# Around a Glutamate: Antibody Mutations on a Monooxygenase Helix

One glutamate stands out on this patch of the target. It sits on a helix rich in lysines, and much of the antibody's second heavy-chain loop gathers around it. The target is an antibiotic biosynthesis monooxygenase from a Flavobacteriales bacterium, and the binder is an antibody Fv, a heavy and a light variable domain. Every structure and outcome below was predicted by a model, and none has been tested at the bench. Residues are numbered sequentially along each chain, not by an antibody scheme.

Target sequence: MFAKTPKPPYFTVVFTSQRTRVEEGYTEMNDSLWNDAQKLGGFLGSESLRNEDGFGVTVLYFKDMETIQEWSKYQKHLRTKEMGKRKWYEGYRVRIGKVEREYGMG

Starting antibody: VH: QVQLVESGGGVVQPGGSLRLSCAASGFDLDKHMMHWVRQVPGKGLEWVAIIYYTLDYTYYADSVQGRFTISRDNSKKTLFLRMNSLRAEDTAVYYCAKEELLTDGLDYWGQGTLVTVSS VL: DIQMTQSPSTLSASVGDRVTITCRASQGINGDLAWYQQKPGKAPKLLIYKASNLQSGVPSRFSGSGSGTEFTLTITSLQPEDFATYYCQQNEALYTFGQGTKVEIK

This is the structural model for those sequences.
């Protein structure tokens, strides 16, 4: 389902990751992160997919960089206090961009 | 112009409580991560606490966890540090500091307020 | 818990000298390191963020480098106003300062 974003400009965070085989606690952590993103007044939506090999992409959409700062900081601090006890990812990349233009069909 | 002014320091006995204030001006307090950092006179810096501005989260150094509470009042543009169960090792100059957007750097600091914990 | 160790603890130097201060993390912090300058009786001043980015208003004689666990702050031509104490700070896993390096006049 497509995120319902406003007219550009707005911002995007692209999170790509490779999961380990560790499943314990991941769904609860992931649901918590998504729920907290919705509390941010500048959160515009997200789109996500993960394949059977554990490689995944989540694209988050934000109104401004202040909102991204809080989201990014929360991710980092959660990893320090909670996620560091469980090795859910082999690796990941976070890329932050500005969306200047969009177009589409459907 | 960004300004941060701490107040509320003083002398307190071990086991006592104190509340520090940090008056903020020249920026939107409700759009920036804010910190407390302390320094024992003649010694190094120690991070104490951070508060978020939209999310309701705070984090603390292990040395103060459970004893200190960071908070803010956006309408008064003021950051607070409530310190309970004070110990001699909490004696320090306490700074409030503003985080710069997306750098994780503390770009503006107050001049500090001295807290002395002694009998 | 990430420990930050600075070396040297004290450094004697003359105006015009090239000064290098090292900061070592007990575990990898990527490039999440800041450098601060503090003069007696004053609050710290941010010099470098994210290991190598010069803060606005900081003279170009200051530079930072490093990644992972080992980082350096370099002053290429020491000036009289640079005699101060310098702190590194990791901000990958909450926040930890190094113990400081005092740069004194020789």
């Amino acid at each position: 389902m497509f995120a319902k974003t406003p007219k550009p400009p707005y911002f995007t965070v692209v999170f790509t990751s490779q999961r380990t085989r560790v499943e314990e606690g991941y769904t609860e952590m992931n649901d918590s992160l998504w729920n907290d993103a919705q509390k941010l007044g500048g959160f515009l939506g997200s789109e996500s997919l993960r394949n059977e090999d554990g490689f995944g992409v989540t694209v988050l959409y934000f109104k401004d960089m202040e909102t991204i700062q809080e989201w990014s900081k929360y991710q980092k601090h959660l990893r320090t206090k909670e996620m560091g006890k469980r090795k859910w990812y082999e690796g990941y990349r976070v890329r932050i961009g500005k969306v200047e233009r969009e177009y589409g069909m459907g | 112009q960004v300004q941060l002014v701490e107040s509320g320091g003083g002398v307190v006995q071990p086991g006592g409580s104190l509340r520090l204030s940090c008056a903020a001006s020249g920026f939107d307090l409700d759009k920036h991560m804010m910190h407390w950092v302390r320094q024992v006179p003649g010694k190094g810096l120690e991070w104490v606490a951070i508060i978020y501005y939209t999310l309701d989260y705070t984090y603390y150094a292990d040395s103060v966890q459970g004893r200190f509470t960071i908070s803010r009042d956006n309408s008064k543009k003021t950051l607070f540090l409530r310190m309970n169960s004070l110990r001699a090792e909490d004696t320090a100059v306490y700074y409030c500091a503003k985080e710069e957007l997306l750098t994780d750097g503390l770009d503006y600091w107050g001049q500090g307020t001295l807290v002395t914990v002694s009998s | 818990d990430i420990q930050m160790t600075q070396s040297p603890s004290t450094l004697s130097a003359s105006v015009g000298d090239r000064v290098t201060i090292t900061c070592r993390a007990s575990q990898g912090i990527n490039g999440d390191l800041a450098w601060y300058q503090q003069k007696p009786g004053k609050a710290p001043k941010l010099l470098i963020y994210k290991a190598s980015n010069l803060q606005s208003g900081v003279p170009s004689r200051f530079s930072g480098s490093g990644s992972g666990t080992e980082f350096t702050l370099t002053i290429t031509s020491l000036q009289p106003e640079d005699f101060a104490t310098y702190y590194c700070q990791q901000n990958e896993a909450l926040y930890t300062f190094g113990q400081g390096t005092k740069v004194e006049i020789k």

The glutamate is target Glu70. In the starting model, heavy-chain Tyr52, Tyr53, Thr54 and Leu55 all touch it. Nearby are target Asp36 and Leu40 on one side and Lys73, Lys76, His77 and Lys81 along the helix. The light chain covers the His77 end. Each trial below is compared with the running best, which at first is the starting antibody.

## Trial 1: heavy-chain Leu55Tyr and Tyr57Gln

This pair is predicted to diminish binding sharply, so the start was kept. Leu55, in the second heavy-chain loop, had nestled against target Leu40, Glu70 and Tyr74, while Tyr57 hydrogen-bonded to Asp36. The model could not place the variant reliably, so its new contacts are unknown. One possible reason is that tyrosine is too bulky for leucine's place.

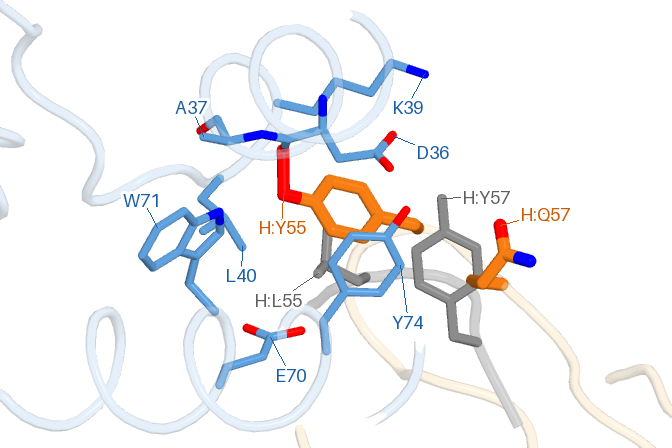
Heavy-chain Leu55Tyr and Tyr57Gln near target Asp36, Leu40, Glu70 and Tyr74, with the old side chains gray, the new ones orange and the target's residues blue. Only one of the repeated predictions is pictured each time, with dashes for its possible hydrogen bonds; a bond that most other predictions lack is treated as absent in the text.

## Trial 2: heavy-chain Tyr53Glu and light-chain Tyr95Phe

Binding is again predicted to diminish sharply, and the start stayed in place. Heavy-chain Tyr53 had rested on target Glu70; light-chain Tyr95, in the third light-chain loop, had touched His77 and hydrogen-bonded to it. No dependable placement came out for the variant. Glutamate would probably bring a second negative charge towards Glu70, and phenylalanine lacks the hydroxyl that tyrosine offers His77.

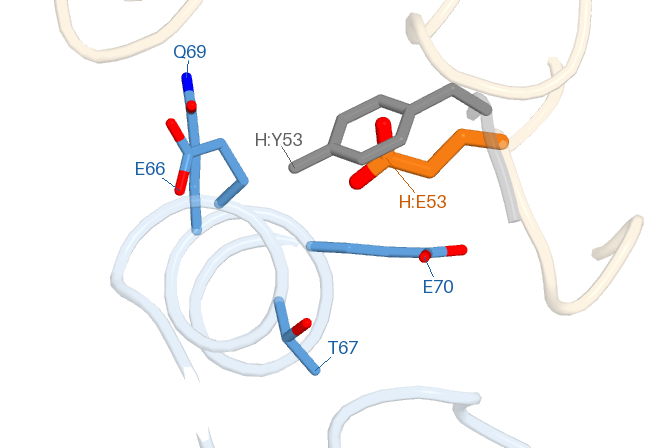
Heavy-chain Tyr53Glu beside target Glu66, Thr67 and Glu70.

## Trial 3: heavy-chain Tyr53Arg and Thr54Asp

Predicted binding held about level, and the mutations were not carried forward. Arg53 formed a salt bridge with target Glu70, added contact with Glu66 and hydrogen-bonded to Thr67. Asp54 kept its neighbor's place against Leu40 and its side chain reached the backbone of Gly41, but it gave up the threonine side chain's hydrogen bond to Glu70 and put like charges close together. The gain at 53 may have been offset by that cost at 54.

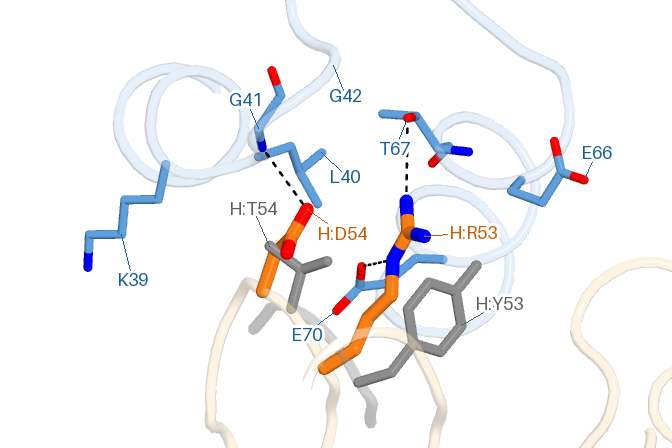
Heavy-chain Tyr53Arg and Thr54Asp near target Leu40, Gly41, Glu66, Thr67 and Glu70.

## Trial 4: heavy-chain Met33Gln and light-chain Leu94Thr

The model predicts a large loss of binding here, so the running best was unchanged. Met33, in the first heavy-chain loop, had lain against target Glu70 and Lys73. Light-chain Leu94 had covered His77, Thr80 and Lys81. The variant's pose was too uncertain to read. Both replacements are more polar, which may have weakened two greasy contacts, though the trial cannot separate them.

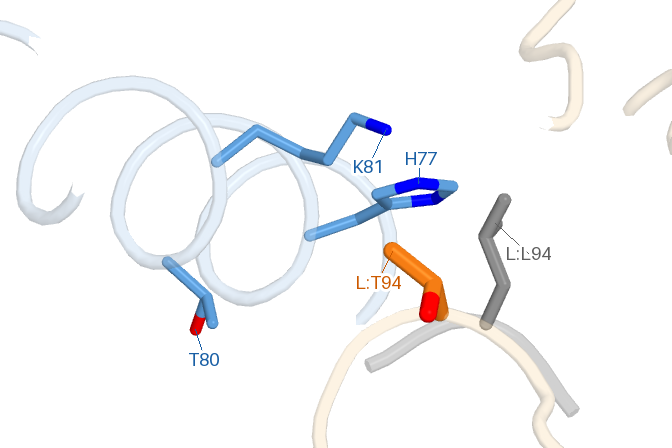
Light-chain Leu94Thr near target His77, Thr80 and Lys81.

## Trial 5: heavy-chain Asp56Pro and Tyr57Lys

Together these are predicted to boost binding, and the pair became the new running best. Asp56 had made no steady contact with the target; Pro56 rested on Lys39. Tyr57 had hydrogen-bonded to Asp36, whereas Lys57 formed a salt bridge with it and also hydrogen-bonded to Tyr74. A positive side chain facing Asp36 is a likely contributor, but proline's share is unknown.

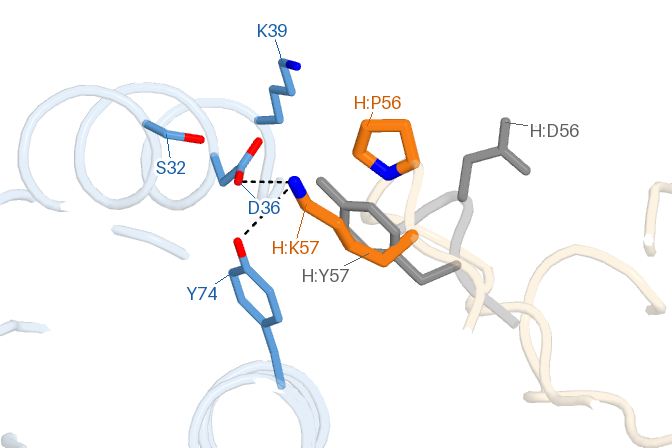
Heavy-chain Asp56Pro and Tyr57Lys near target Asp36, Lys39 and Tyr74.

## Trial 6: heavy-chain Leu55Ile and light-chain Ala93Ser

A sharp drop in binding is predicted, and the running best stood. Ile55 kept most of leucine's contacts, including the backbone hydrogen bond to target Glu70, but lost touch with Asp36. Ser93 exchanged alanine's packing on Thr80 for a hydrogen bond. Heavy-chain Tyr52 also lost its packing on His77. These modest shifts do not really explain so large a fall.

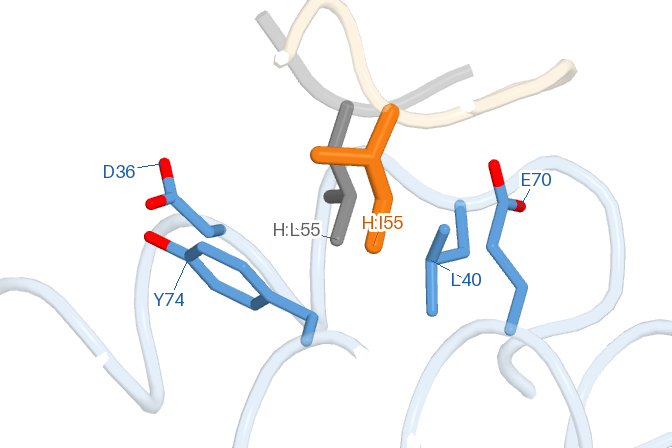
Heavy-chain Leu55Ile near target Asp36, Leu40, Glu70 and Tyr74.

## Trial 7: heavy-chain Thr54Asp and light-chain Ala93Ser

This combination is predicted to make little difference to binding, so it was not adopted. Asp54 again reached the backbone of target Gly41 while sitting close to the like-charged Glu70. Ser93 again hydrogen-bonded to Thr80. For Asp54, the new polar contact and the charge clash may roughly cancel.

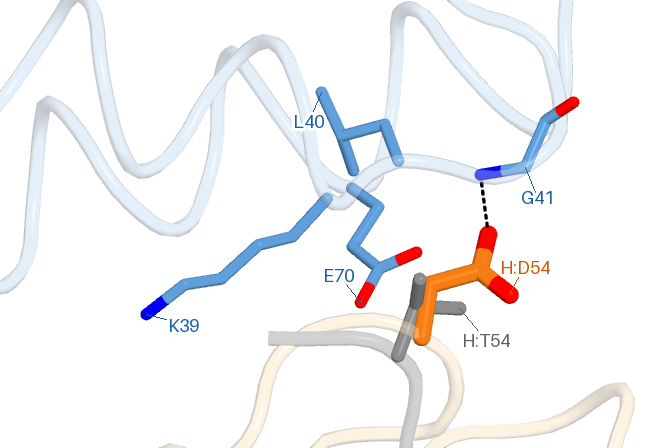
Heavy-chain Thr54Asp near target Lys39, Leu40, Gly41 and Glu70.

## Trial 8: heavy-chain Tyr52Trp and Tyr53Glu

The prediction is a steep decline in binding, and the running best was retained. Tyr52 had hydrogen-bonded to target His77 and to the backbone of Lys73 and Tyr74. Trp52 still packed broadly over the helix but made none of those hydrogen bonds. Glu53 stayed against Glu70, charge facing like charge. Lost polar contacts and repulsion both fit the result.

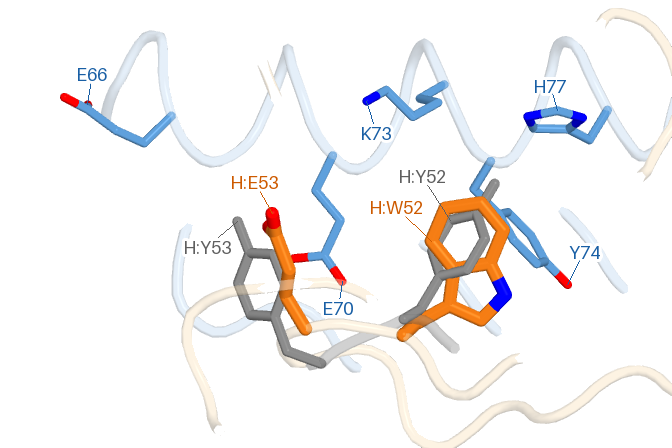
Heavy-chain Tyr52Trp and Tyr53Glu near target Glu70, Lys73, Tyr74 and His77.

## Trial 9: heavy-chain Met33Glu and Tyr52His

Binding is predicted to diminish plainly, leaving the running best as it was. Glu33 gained a salt bridge with target Lys73. His52 kept a hydrogen bond to His77 but lost tyrosine's bonds to the helix backbone and its packing on Glu70. Leu55 also let go of Glu70. The new charge pair probably did not repay what the loop lost.

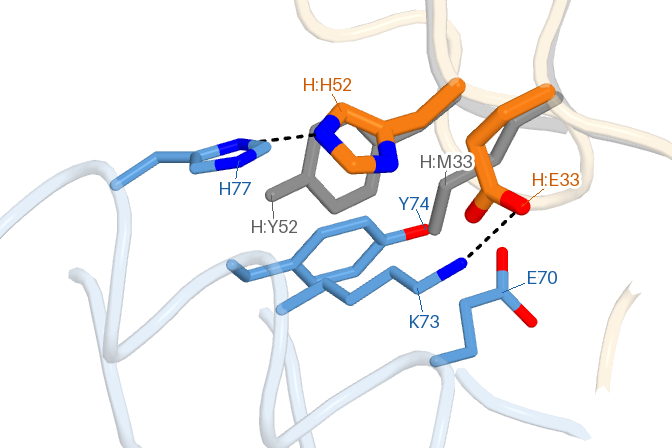
Heavy-chain Met33Glu and Tyr52His near target Glu70, Lys73, Tyr74 and His77.

## Trial 10: heavy-chain Tyr53Arg and Thr54Asp

On this background, the pair from Trial 3 is predicted to boost binding, and it joined Pro56 and Lys57 in the new running best. Arg53 paired with target Glu70 and touched Glu66, while Asp54 reached the backbone of Gly41 despite its closeness to Glu70. These contacts are much like those seen before, so they do not show why the outcome differed. The changed neighbors at 56 and 57 may matter.

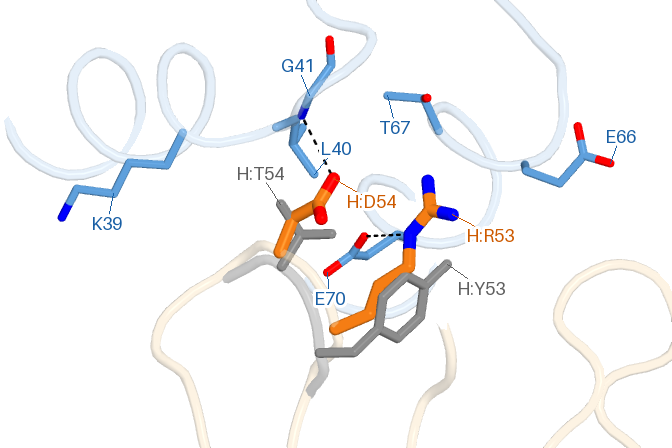
Heavy-chain Tyr53Arg and Thr54Asp near target Leu40, Gly41, Glu66 and Glu70.

## Trial 11: heavy-chain Glu99Asp and light-chain Ala93Ser

Predicted binding barely moved, and the running best was kept. Glu99, in the third heavy-chain loop, formed a salt bridge with target Lys73, and the shorter Asp99 preserved it. Ser93 hydrogen-bonded to Thr80. Keeping the negative charge probably explains why the change at 99 was tolerated.

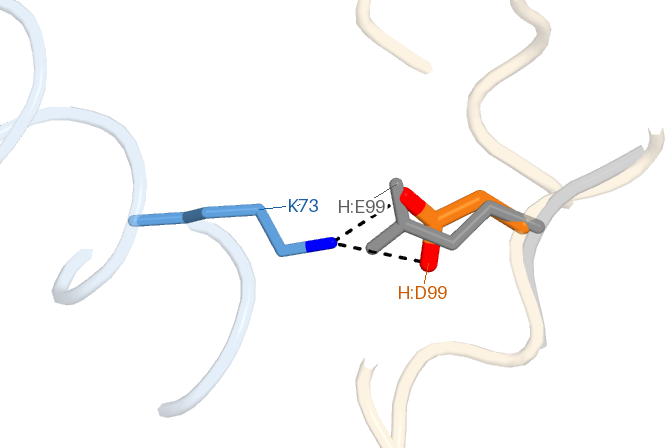
Heavy-chain Glu99Asp beside target Lys73.

## Trial 12: heavy-chain Glu99Asp and Asp104Asn

No real change in binding is predicted, so neither mutation was carried forward. Asp99 held its salt bridge with target Lys73. Asp104 had formed another with the same lysine, and the uncharged Asn104 hardly reached it. One acidic partner for Lys73 may be enough when the other is lost.

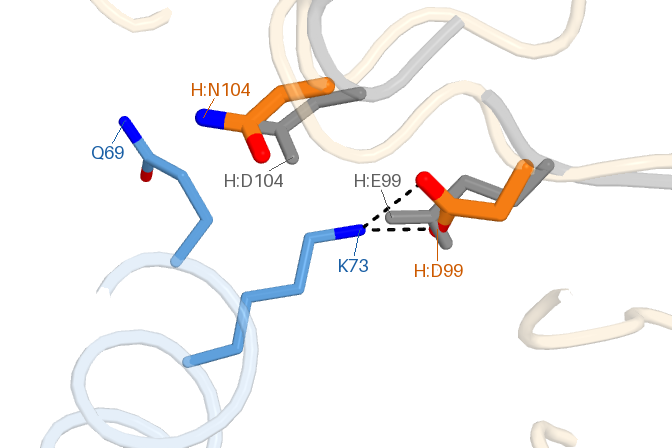
Heavy-chain Glu99Asp and Asp104Asn near target Gln69 and Lys73.

## Trial 13: heavy-chain Tyr59Asn and light-chain Ala93Leu

This pair is predicted to diminish binding severely, and the running best remained. Tyr59, late in the second heavy-chain loop, had spread over target His77 and Lys81; light-chain Ala93 had touched Thr80. The variant had no trustworthy pose. Asparagine lacks tyrosine's large aromatic ring, so lost coverage is a plausible cause, though leucine's added bulk could also be to blame.

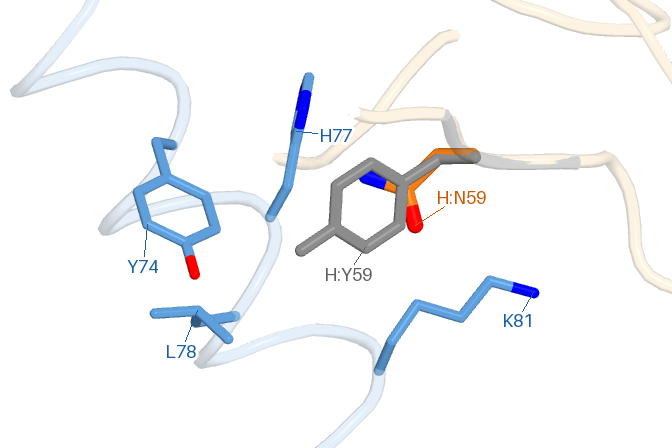
Heavy-chain Tyr59Asn laid onto the earlier design's pose, near target His77, Leu78 and Lys81.

## Trial 14: heavy-chain Asp54Trp and Lys57Trp

A large fall in binding is predicted, and the running best did not change. Trp54 moved onto target Glu66, Thr67 and Glu70, giving up Leu40 and the backbone of Gly41. Trp57 hydrogen-bonded to Asp36 and gained packing, but lost lysine's salt bridge. Extra aromatic surface probably could not replace these charged and polar contacts.

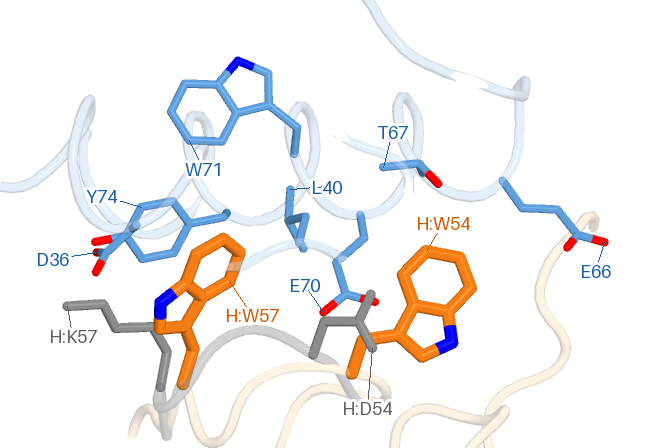
Heavy-chain Asp54Trp and Lys57Trp near target Asp36, Leu40, Glu66, Glu70 and Tyr74.

## Trial 15: heavy-chain Met33Leu and Asp54His

The model expects plainly weaker binding, so the running best was left alone. Leu33 still touched target Lys73 but no longer Glu70. His54 gained a hydrogen bond to Glu70 and lost the one to the Gly41 backbone. Light-chain Tyr95 also lost its hydrogen bond to Lys73. Several small losses may add up, but no single cause stands out.

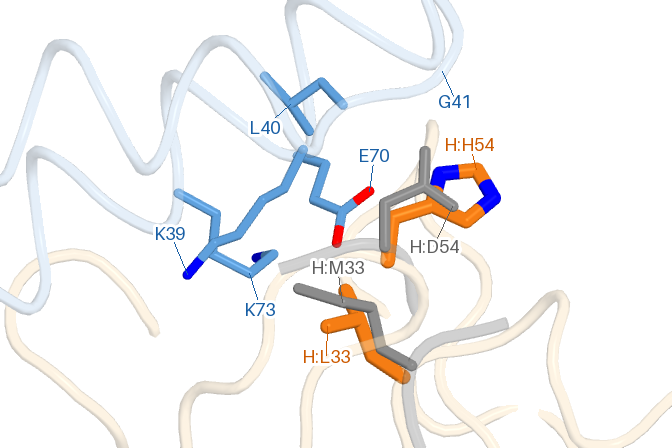
Heavy-chain Met33Leu and Asp54His near target Leu40, Gly41, Glu70 and Lys73.

## Trial 16: heavy-chain Arg53His and light-chain Leu94Lys

Binding is predicted to diminish greatly, and the running best was kept. Arg53 had formed the salt bridge with target Glu70, and light-chain Leu94 had covered His77, Thr80 and Lys81. The model gave no clear placement for the variant. Histidine is shorter and usually less charged than arginine, while Lys94 would place a positive charge near Lys81.

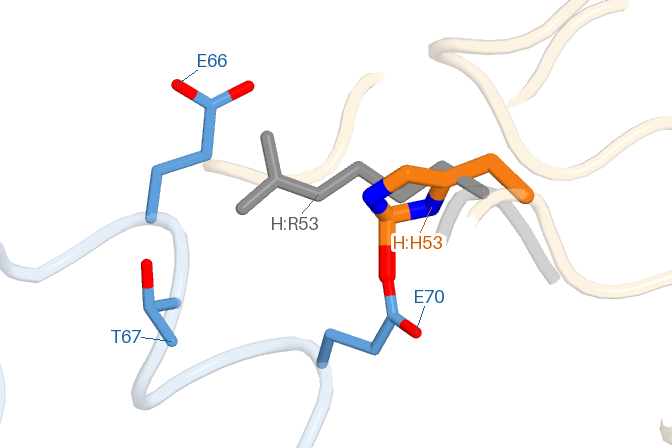
Heavy-chain Arg53His near target Glu66, Thr67 and Glu70.

## Trial 17: heavy-chain Leu55Tyr and Pro56Asp

Another severe loss of binding is predicted, with the running best unchanged. Leu55 had packed among target Asp36, Leu40, Glu70 and Tyr74, and Pro56 had lain on Lys39. The variant's arrangement could not be resolved. Tyrosine's bulk at 55 is again a reasonable suspect, but the return to aspartate at 56 blurs the verdict.

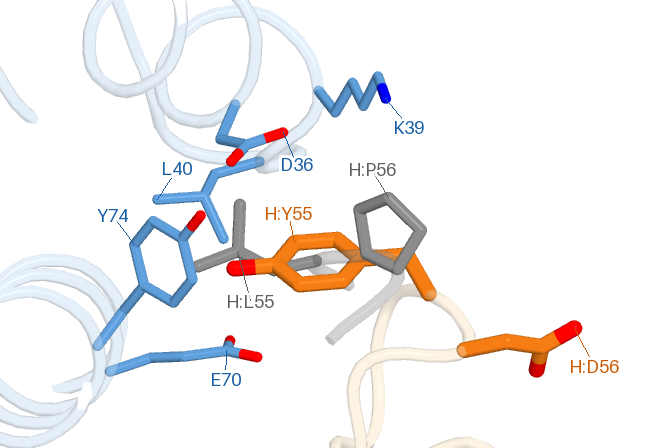
Heavy-chain Leu55Tyr and Pro56Asp near target Asp36, Lys39, Leu40, Glu70 and Tyr74.

## Trial 18: heavy-chain Arg53Leu and light-chain Glu92Trp

These mutations are predicted to diminish binding sharply, and they were not adopted. Leu53 kept the backbone hydrogen bond to target Glu70 but could not form arginine's salt bridge. Trp92 still touched Lys76 without the salt bridge glutamate had made. Losing two charge pairs at once is the likeliest reason.

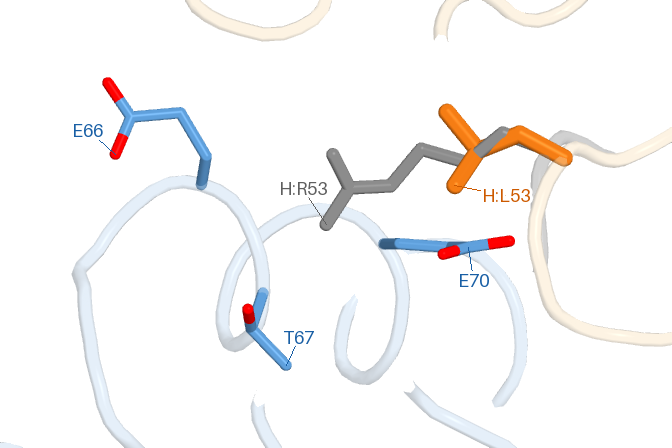
Heavy-chain Arg53Leu near target Glu66, Thr67 and Glu70.

## The design that came through

The overall best is the running best from Trial 10: the starting antibody with heavy-chain Tyr53Arg, Thr54Asp, Asp56Pro and Tyr57Lys. It is predicted to bind far better than the start.

Final antibody: VH: QVQLVESGGGVVQPGGSLRLSCAASGFDLDKHMMHWVRQVPGKGLEWVAIIYRDLPKTYYADSVQGRFTISRDNSKKTLFLRMNSLRAEDTAVYYCAKEELLTDGLDYWGQGTLVTVSS VL: DIQMTQSPSTLSASVGDRVTITCRASQGINGDLAWYQQKPGKAPKLLIYKASNLQSGVPSRFSGSGSGTEFTLTITSLQPEDFATYYCQQNEALYTFGQGTKVEIK

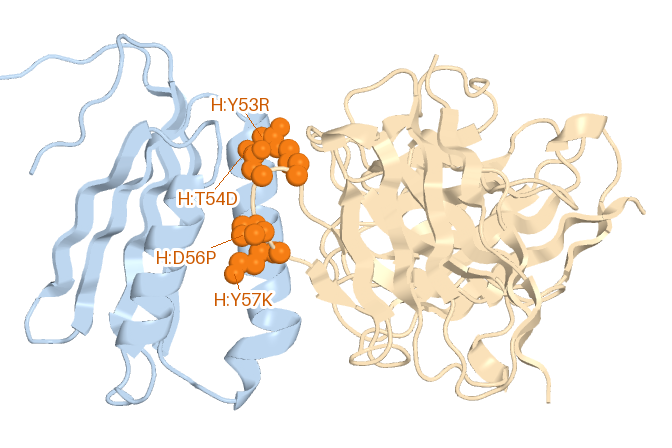
The whole final complex, with the target pale blue, the binder pale orange and the side chains that differ from the start shown as orange spheres.

## What this target wants from a binder

The predictions favor a second heavy-chain loop that matches the target's charges. At 53, a long positive side chain suits Glu70 and Glu66; glutamate, histidine and leucine all came with large losses, though always beside another mutation. At 57, lysine suits Asp36 better than glutamine or tryptophan appeared to. Aspartate at 54 is acceptable and helped only alongside Arg53 on the later background, while proline at 56 has never been judged apart from its neighbors.

Leucine at 55 looks hard to replace: tyrosine and isoleucine both accompanied steep drops. Light-chain Ala93Ser, isoleucine's partner, was harmless in two other pairings, which points towards isoleucine as the problem. Tyr52 seems valuable for combining aromatic packing with hydrogen bonds, and Met33 for its fit against Glu70 and Lys73, since every replacement at either position came with a loss.

Towards Lys73, an acidic residue at 99 is enough in the model, with aspartate as good as glutamate, and the charge at 104 appears dispensable. Over His77 and Lys81, the predictions favor keeping heavy-chain Tyr59 and light-chain Leu94, and light-chain Glu92 offers a useful partner for Lys76. What to avoid is negative charge at 53, bulk at 55, and aromatic surface bought at the price of a salt bridge or hydrogen bond.